Substitutions in a minibinder designed against acylphosphatase

The starting design was a 67-residue minibinder that rested its third and fourth helices against an acylphosphatase from Pseudomonadota. All structures and outcomes described here were predicted by computation, and none was measured in an experiment.

Target sequence: MTGETSIRVLIEGRVQGVWFRGWTVEQATSRKLSGWVRNLVDGRVEALFHGPSHLVRDMVEACHKGPPAALVTRVETEASSEHPSPGFHQRPTA

Starting binder sequence: MSKEILKRKIKEIAKEYGVDEKALEAAIFEGIETGNFNKPNKKLKKLGEKAAEAGDRAQTTAEKLLQ

In silico complex, binder last:
């Protein structure tokens, strides 16, 4: 364990149709995190962030705000053992 | 068909957000054809924040219509 972690995030609120997925790709990429983001059919946004623990924590904190058009009401986190591919990208809606 | 309904909704979204209808339509159909919205979403973002928001709204609409 070299100080890297994977955290799965579920984001609730007015978070679809507001550039959340694109914003997440930009923000995670700027922190050089690996992982992915997607819309869920139930209206939530789901993401996985992998990288240095302090950068993952900073990214999760940023998700409480989101892009300007978003209104985030809840951010749930869960430790994950997923080892994502390098880079950060959108995945298909699930 | 579903394509014509989607084009009509894209036109409505473009008008609502004040963005170029043809640019929005092109981005959404590129994402559908390739199965990947990253590149077309970046193209819309370069046009401005409203275009990026319109693109995300239109992508969501397309995903619901094509289920």
């Amino acid at each position: 364990m070299t100080g890297e972690t994977s955290i799965r995030v579920l984001i609730e609120g007015r978070v679809q149709g507001v550039w959340f997925r694109g914003w997440t790709v930009e923000q995670a990429t700027s922190r050089k995190l690996s992982g992915w983001v997607r819309n869920l059919v139930d209206g939530r946004v789901e993401a996985l962030f992998h990288g240095p623990s302090h950068l993952v924590r900073d990214m999760v904190e940023a998700c409480h705000k989101g892009p300007p058009a978003a209104l985030v009401t809840r951010v749930e986190t869960e430790a994950s053992s997923e080892h994502p591919s390098p880079g950060f990208h959108q995945r298909p809606t699930a | 068909m579903s394509k014509e309904i989607l084009k009509r909704k894209i036109k409505e979204i473009a008008k609502e957000y004040g963005v170029d209808e043809k640019a929005l339509e092109a981005a959404i159909f590129e994402g559908i054809e390739t199965g990947n919205f990253n590149k077309p979403n970046k193209k819309l973002k370069k046009l401005g924040e409203k275009a990026a928001e319109a693109g995300d709204r239109a992508q969501t609409t397309a995903e619901k219509l094509l289920q």

From helix 3, binder Lys45 reached target Trp19 and Glu26. Along helix 4, binder Glu49, Ala52 and Glu53 lay against target Pro68, Trp19 and Ala69, respectively, and Asp56 met the target loop from Gly17 to Trp19. Binder Asp56, Gln59 and Glu63 all contacted target Arg21, while Gln59 hydrogen-bonded to target Gln90 and Glu63 to target Thr93. Substitutions were made only in the binder, and each mutant was compared with its parent, the best design up to that point.

The first mutant was N38Q+K45R, both in helix 3. Asn38 had grazed target Gln90, while Lys45 had lain against Trp19 and formed a salt bridge with Glu26. Predicted binding was stronger, and this mutant became the parent. Gln38 packed against target Val25 and hydrogen-bonded to the Phe88 backbone, and Arg45 kept the lysine's partners. The longer reach of glutamine may have helped, but the two substitutions were not tested separately.

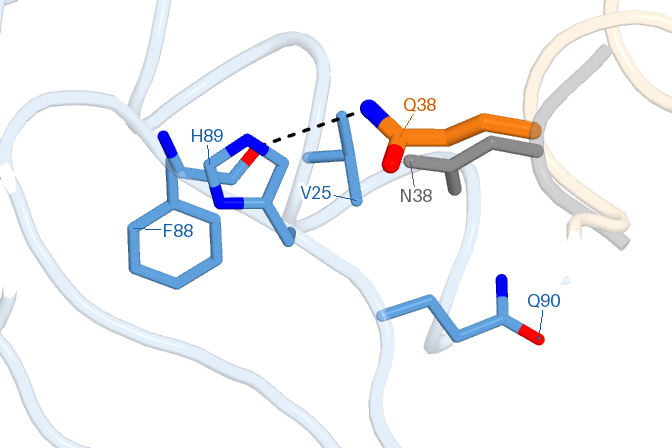
N38Q is shown with target Val25, Phe88, His89 and Gln90, with the old side chain in gray, the new one in orange and target residues in blue. In every panel, a dashed line is a polar contact in that particular model; the text counts only contacts that most of the models share.

D56A replaced the helix 4 aspartate that hydrogen-bonded to the backbone of target Gly17, Val18 and Trp19 and formed a salt bridge with Arg21. The mutant was a far poorer predicted binder and could not be placed reliably on the target. The carboxylate probably anchored the helix by accepting hydrogen bonds from the loop beside a positive charge, which alanine cannot do.

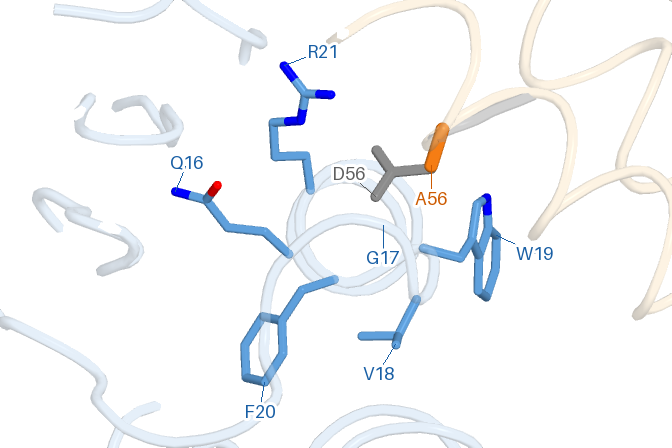
D56A is overlaid on the parent's pose, beside target residues Gln16 to Arg21.

E53Q+Q59W altered two helix 4 positions. Glu53 had lightly touched target Gly17, Val18, Trp19 and Ala69, and Gln59 had rested on Arg21 and hydrogen-bonded to Gln90. Predicted binding was much weaker, with no well-defined complex. A bulky indole may have fitted badly beside target Arg21, although the lost charge at position 53 could also have contributed.

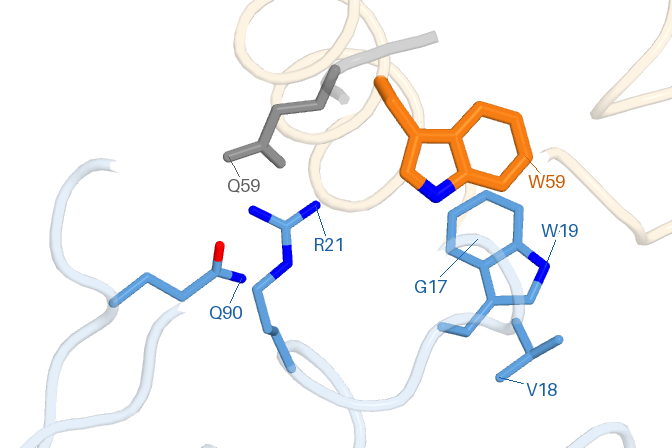
Q59W is shown with target Gly17, Val18, Trp19, Arg21 and Gln90.

E53W put an aromatic side chain in place of the glutamate that skimmed target Ala69 and residues Gly17 to Trp19. This gave a better predicted binder, which was carried forward. Trp53 packed against target Val18 and Ala69, a nonpolar patch that plausibly suited an indole better than a carboxylate. Elsewhere, binder Gln38 settled against target Gly22 and gained hydrogen bonds to its backbone and to Gln90.

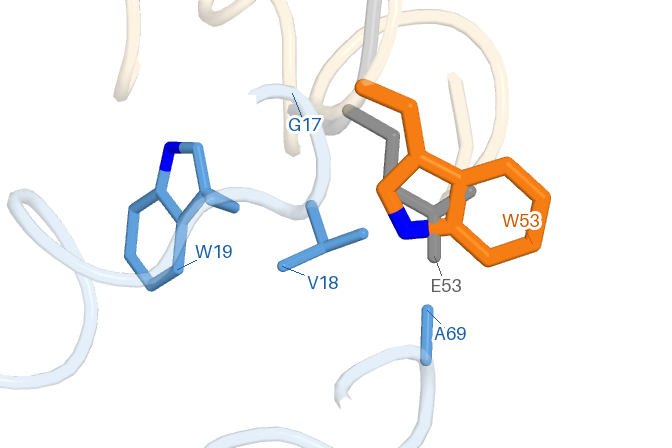
E53W is shown with target Gly17, Val18, Trp19 and Ala69.

Q38L exchanged that glutamine, which hydrogen-bonded to target Gly22 and Gln90 and touched Val25, for a nonpolar residue of similar size. Predicted binding was weaker. Leu38 kept only the Val25 contact, although binder Lys42 now lay against target Trp19. The loss of the amide's hydrogen bonds was the likely cost.

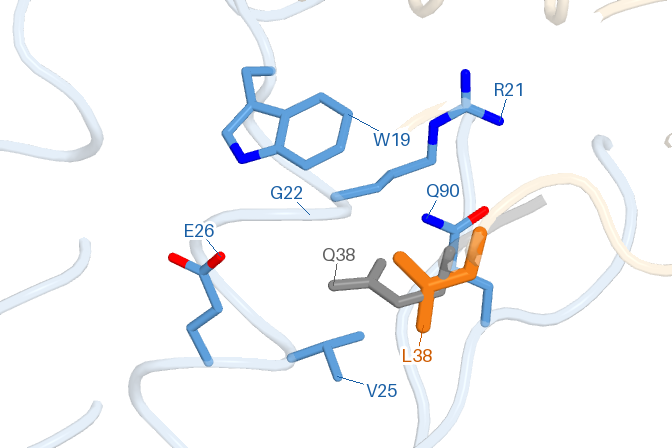
Q38L is shown with target Trp19, Arg21, Gly22, Val25, Glu26 and Gln90.

E63Q neutralized the helix 4 glutamate that formed a salt bridge with target Arg21 and both packed against and hydrogen-bonded to Thr93. The result was a much poorer predicted binder, with no dependable placement. Because glutamine has nearly the same shape as glutamate, the negative charge appeared to be the important feature.

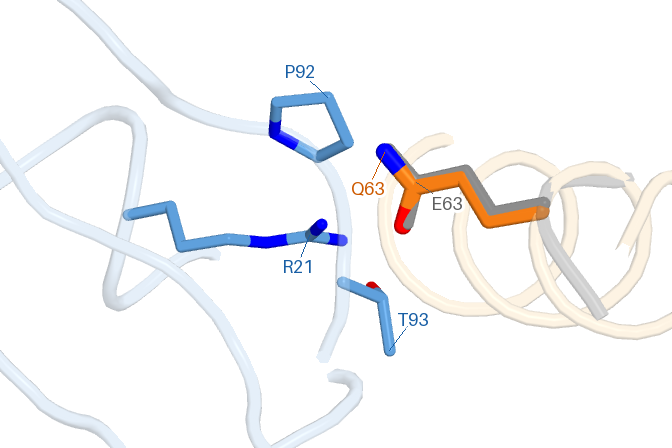
E63Q is overlaid on the parent's pose, beside target Arg21, Pro92 and Thr93.

A52T enlarged a small helix 4 residue that sat against target Trp19. Predicted binding was far weaker than the parent's, and the binding mode became uncertain. In this parent, a β-branched side chain may have been hard to accommodate within the helix and so near the target's indole.

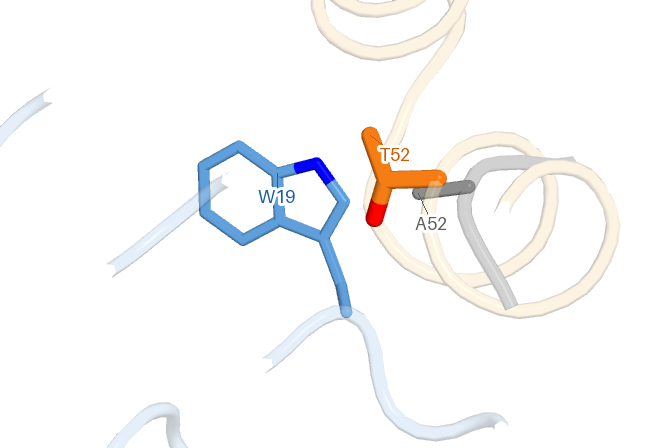
A52T is shown with target Trp19.

W53M swapped the tryptophan covering target Val18 and Ala69 for a flexible nonpolar side chain. The mutant was a poorer predicted binder. Met53 touched the same two residues, so the contacts alone did not explain the difference, though a broad, rigid ring may have covered the patch more fully.

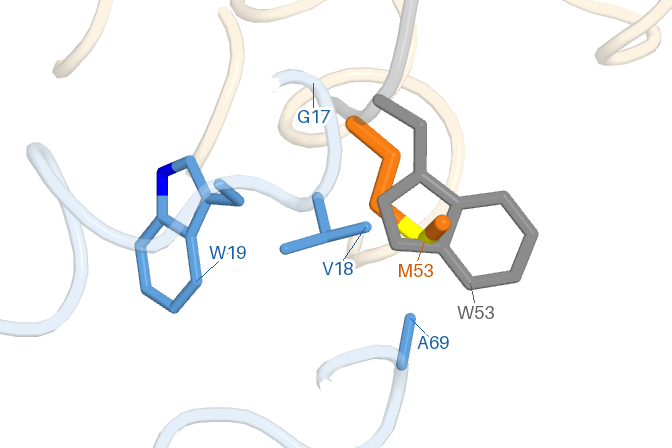
W53M is shown with target Gly17, Val18, Trp19 and Ala69.

E63H placed an imidazole where the glutamate had engaged target Arg21 and Thr93. Binding was predicted to be much weaker, and no reliable complex emerged. Histidine can form hydrogen bonds but offers no negative charge, so it presumably could not stand in as the arginine's partner.

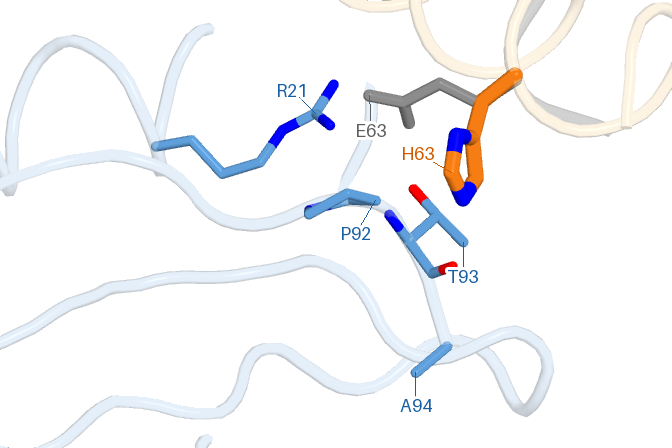
E63H is overlaid on the parent's pose, beside target Arg21, Pro92, Thr93 and Ala94.

R45F replaced the helix 3 arginine that lay on target Trp19 and paired with Glu26. This produced a far poorer predicted binder. Phe45 still touched Trp19, but the salt bridge was gone, as was the packing of binder Gln38 on target Gly22 and of binder Glu63 on target Thr93. Aromatic contact apparently did not make up for removing a positive charge near target Glu26.

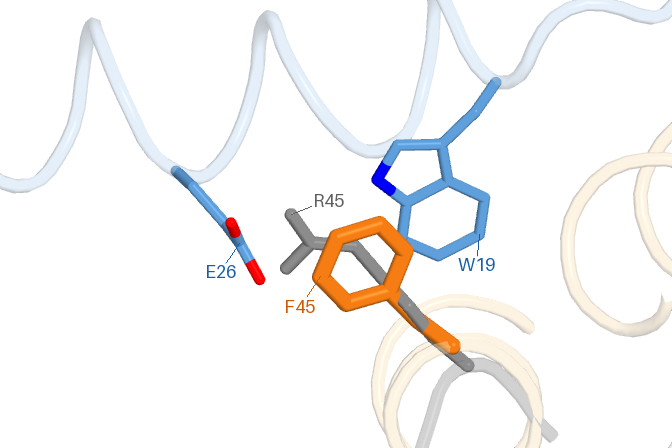
R45F is shown with target Trp19 and Glu26.

E63L introduced a hydrophobic side chain in place of the glutamate contacting target Arg21 and Thr93. Predicted binding was far weaker, and the binder had no settled position. Leucine can form neither the salt bridge nor the hydrogen bond, and together with glutamine and histidine it pointed to a need for the carboxylate.

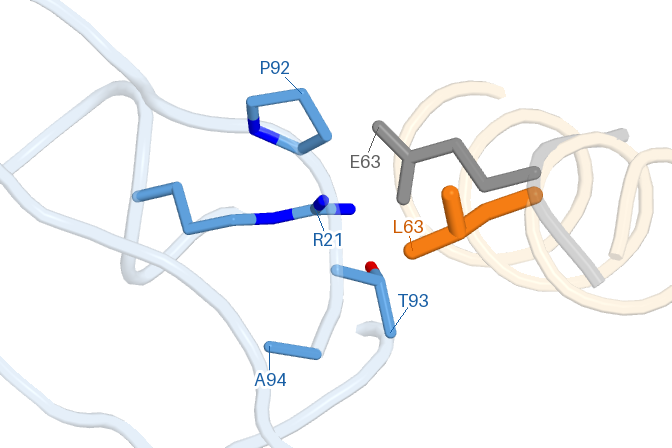
E63L is overlaid on the parent's pose, beside target Arg21, Pro92, Thr93 and Ala94.

R57F changed a helix 4 arginine that made only marginal contact with target Gly17. The mutant was a much poorer predicted binder and could not be docked with confidence. So slight a contact did not explain the result, and the arginine may instead have supported the binder's own fold or charge balance.

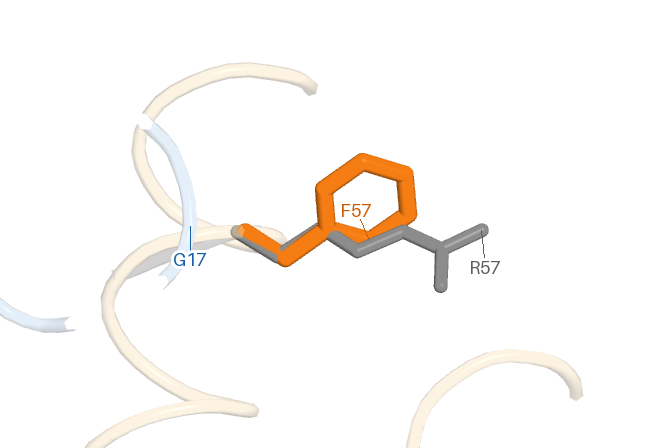
R57F is overlaid on the parent's pose, beside target Gly17.

N41I substituted isoleucine for a helix 3 asparagine that just brushed target Trp19. Predicted binding was stronger, making this mutant the new parent. Ile41 packed against Trp19, as did binder Lys42, and the salt bridge to target Glu26 in this design came from Lys42 rather than Arg45. A nonpolar neighbor probably helped bury the target's indole.

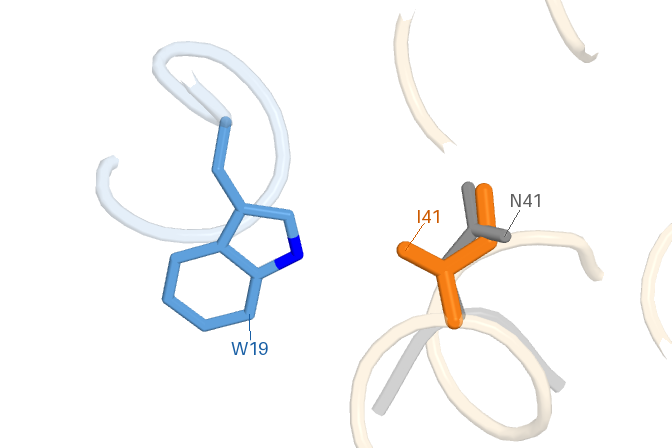
N41I is shown with target Trp19.

A52T was then made in the parent carrying Ile41, where Ala52 still rested on target Trp19. Predicted binding was essentially unchanged, and the parent was retained. Thr52 kept the Trp19 contact, while binder Arg45 lost its packing there and Lys42 lost its salt bridge to target Glu26. The contrast with the earlier A52T mutant suggested that Ile41 made this region more tolerant of threonine.

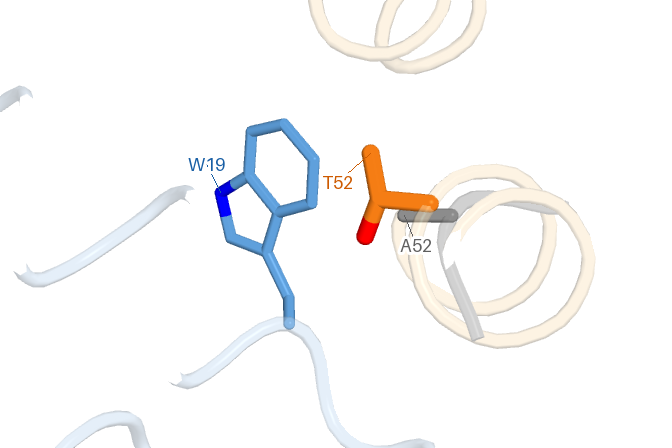
A52T is shown beside target Trp19.

D56Y+T60D changed two residues one turn apart in helix 4. Asp56 had held the backbone of target Gly17 to Trp19 and paired with Arg21, and Thr60 had hydrogen-bonded to target Arg21 and Asn39. The double mutant was a far poorer predicted binder, without a trustworthy pose. Tyrosine probably could not take over the aspartate's role, in line with D56A, but the share due to T60D remained unknown.

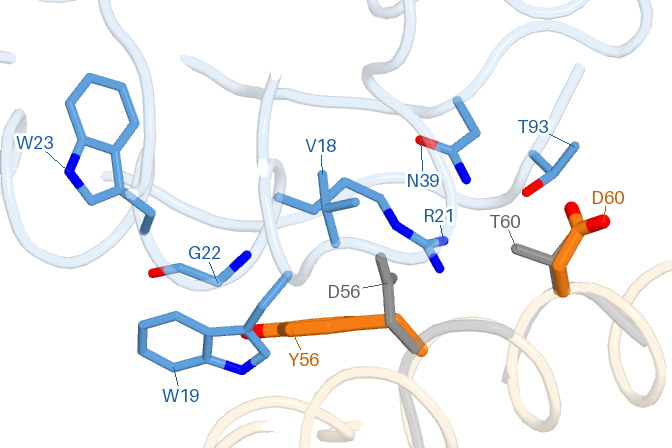
D56Y+T60D is overlaid on the parent's pose, beside target Val18, Trp19, Arg21, Gly22, Trp23, Asn39 and Thr93.

W53M+T60E replaced both the tryptophan on target Val18 and Ala69 and the threonine bonded to target Arg21 and Asn39. Predicted binding was weaker. Met53 kept the tryptophan's partners, and Glu60 formed a salt bridge with target Arg21 and hydrogen bonds to Asn39 and Thr93, while binder Lys42 no longer packed on target Trp19. W53M alone had weakened predicted binding in an earlier parent and may have done so here, leaving the effect of T60E unresolved.

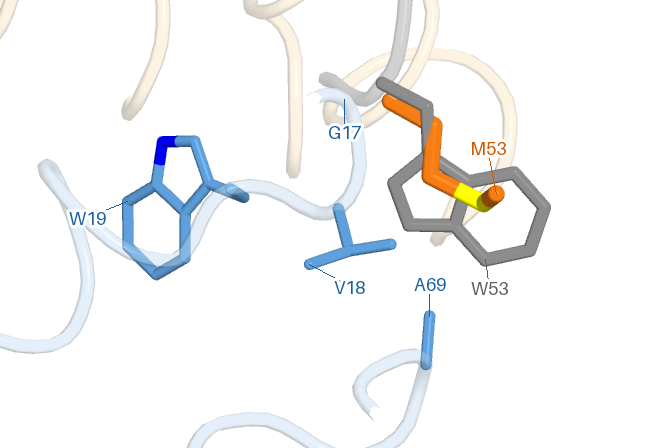
W53M is shown beside target Gly17, Val18, Trp19 and Ala69.

D56P put proline in place of the aspartate that bridged target Arg21 and the loop from Gly17 to Trp19. Predicted binding was much weaker, and no clear arrangement on the target was found. Proline lacks the carboxylate, as alanine and tyrosine do, and may also have distorted helix 4.

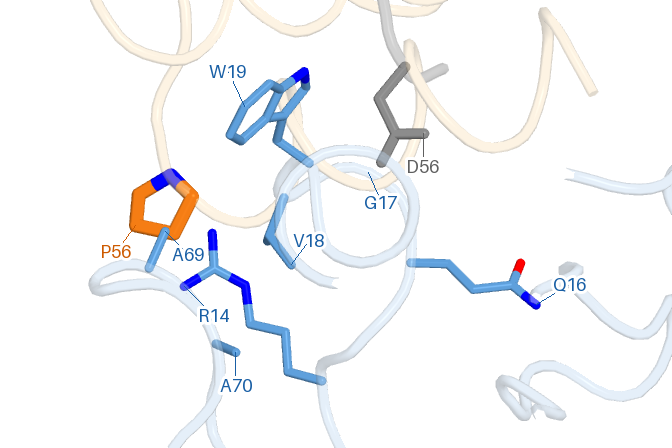
D56P is overlaid on the parent's pose, beside target Arg14, Gln16, Gly17, Val18, Trp19, Ala69 and Ala70.

The best design overall carried N38Q+N41I+K45R+E53W. It was a far better predicted binder than the starting design, and its interface was modelled with confidence.

Final binder sequence: MSKEILKRKIKEIAKEYGVDEKALEAAIFEGIETGNFQKPIKKLRKLGEKAAWAGDRAQTTAEKLLQ

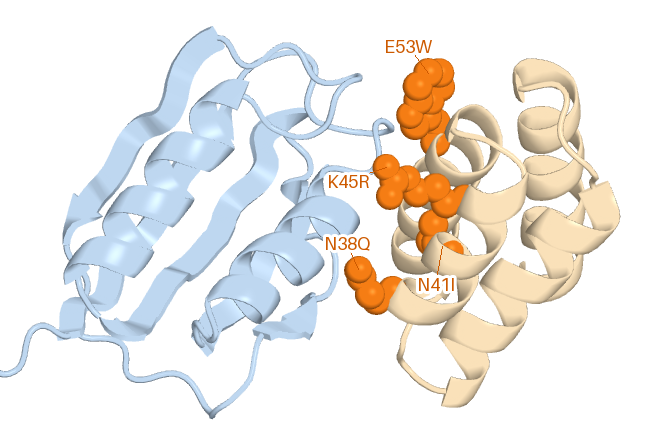
The whole final complex is shown with the target in pale blue, the binder in pale orange and the side chains that differ from the start as orange spheres.

Taken together, the predictions favored a binder with two acidic anchors around target Arg21: Asp56, which also held the backbone of target Gly17 to Trp19, and Glu63, which also reached target Thr93. Between them, binder Gln59 and Thr60 supplied hydrogen bonds, though neither was tested alone. The target's nonpolar surfaces were best served by a large aromatic residue at binder position 53, over Val18 and Ala69, and a hydrophobic one at position 41, against Trp19. The predictions also favored a hydrogen-bonding glutamine at position 38 and long basic side chains near target Trp19 and Glu26, provided by Arg45 and the untested Lys42.

The changes to avoid, according to the predictions, were removing either anchoring carboxylate, replacing binder Arg45 or Arg57 with phenylalanine, and trading Gln38 for leucine or Trp53 for methionine. At binder position 52, the small alanine was the safer choice against target Trp19, since threonine was tolerated only alongside Ile41 and brought no predicted gain.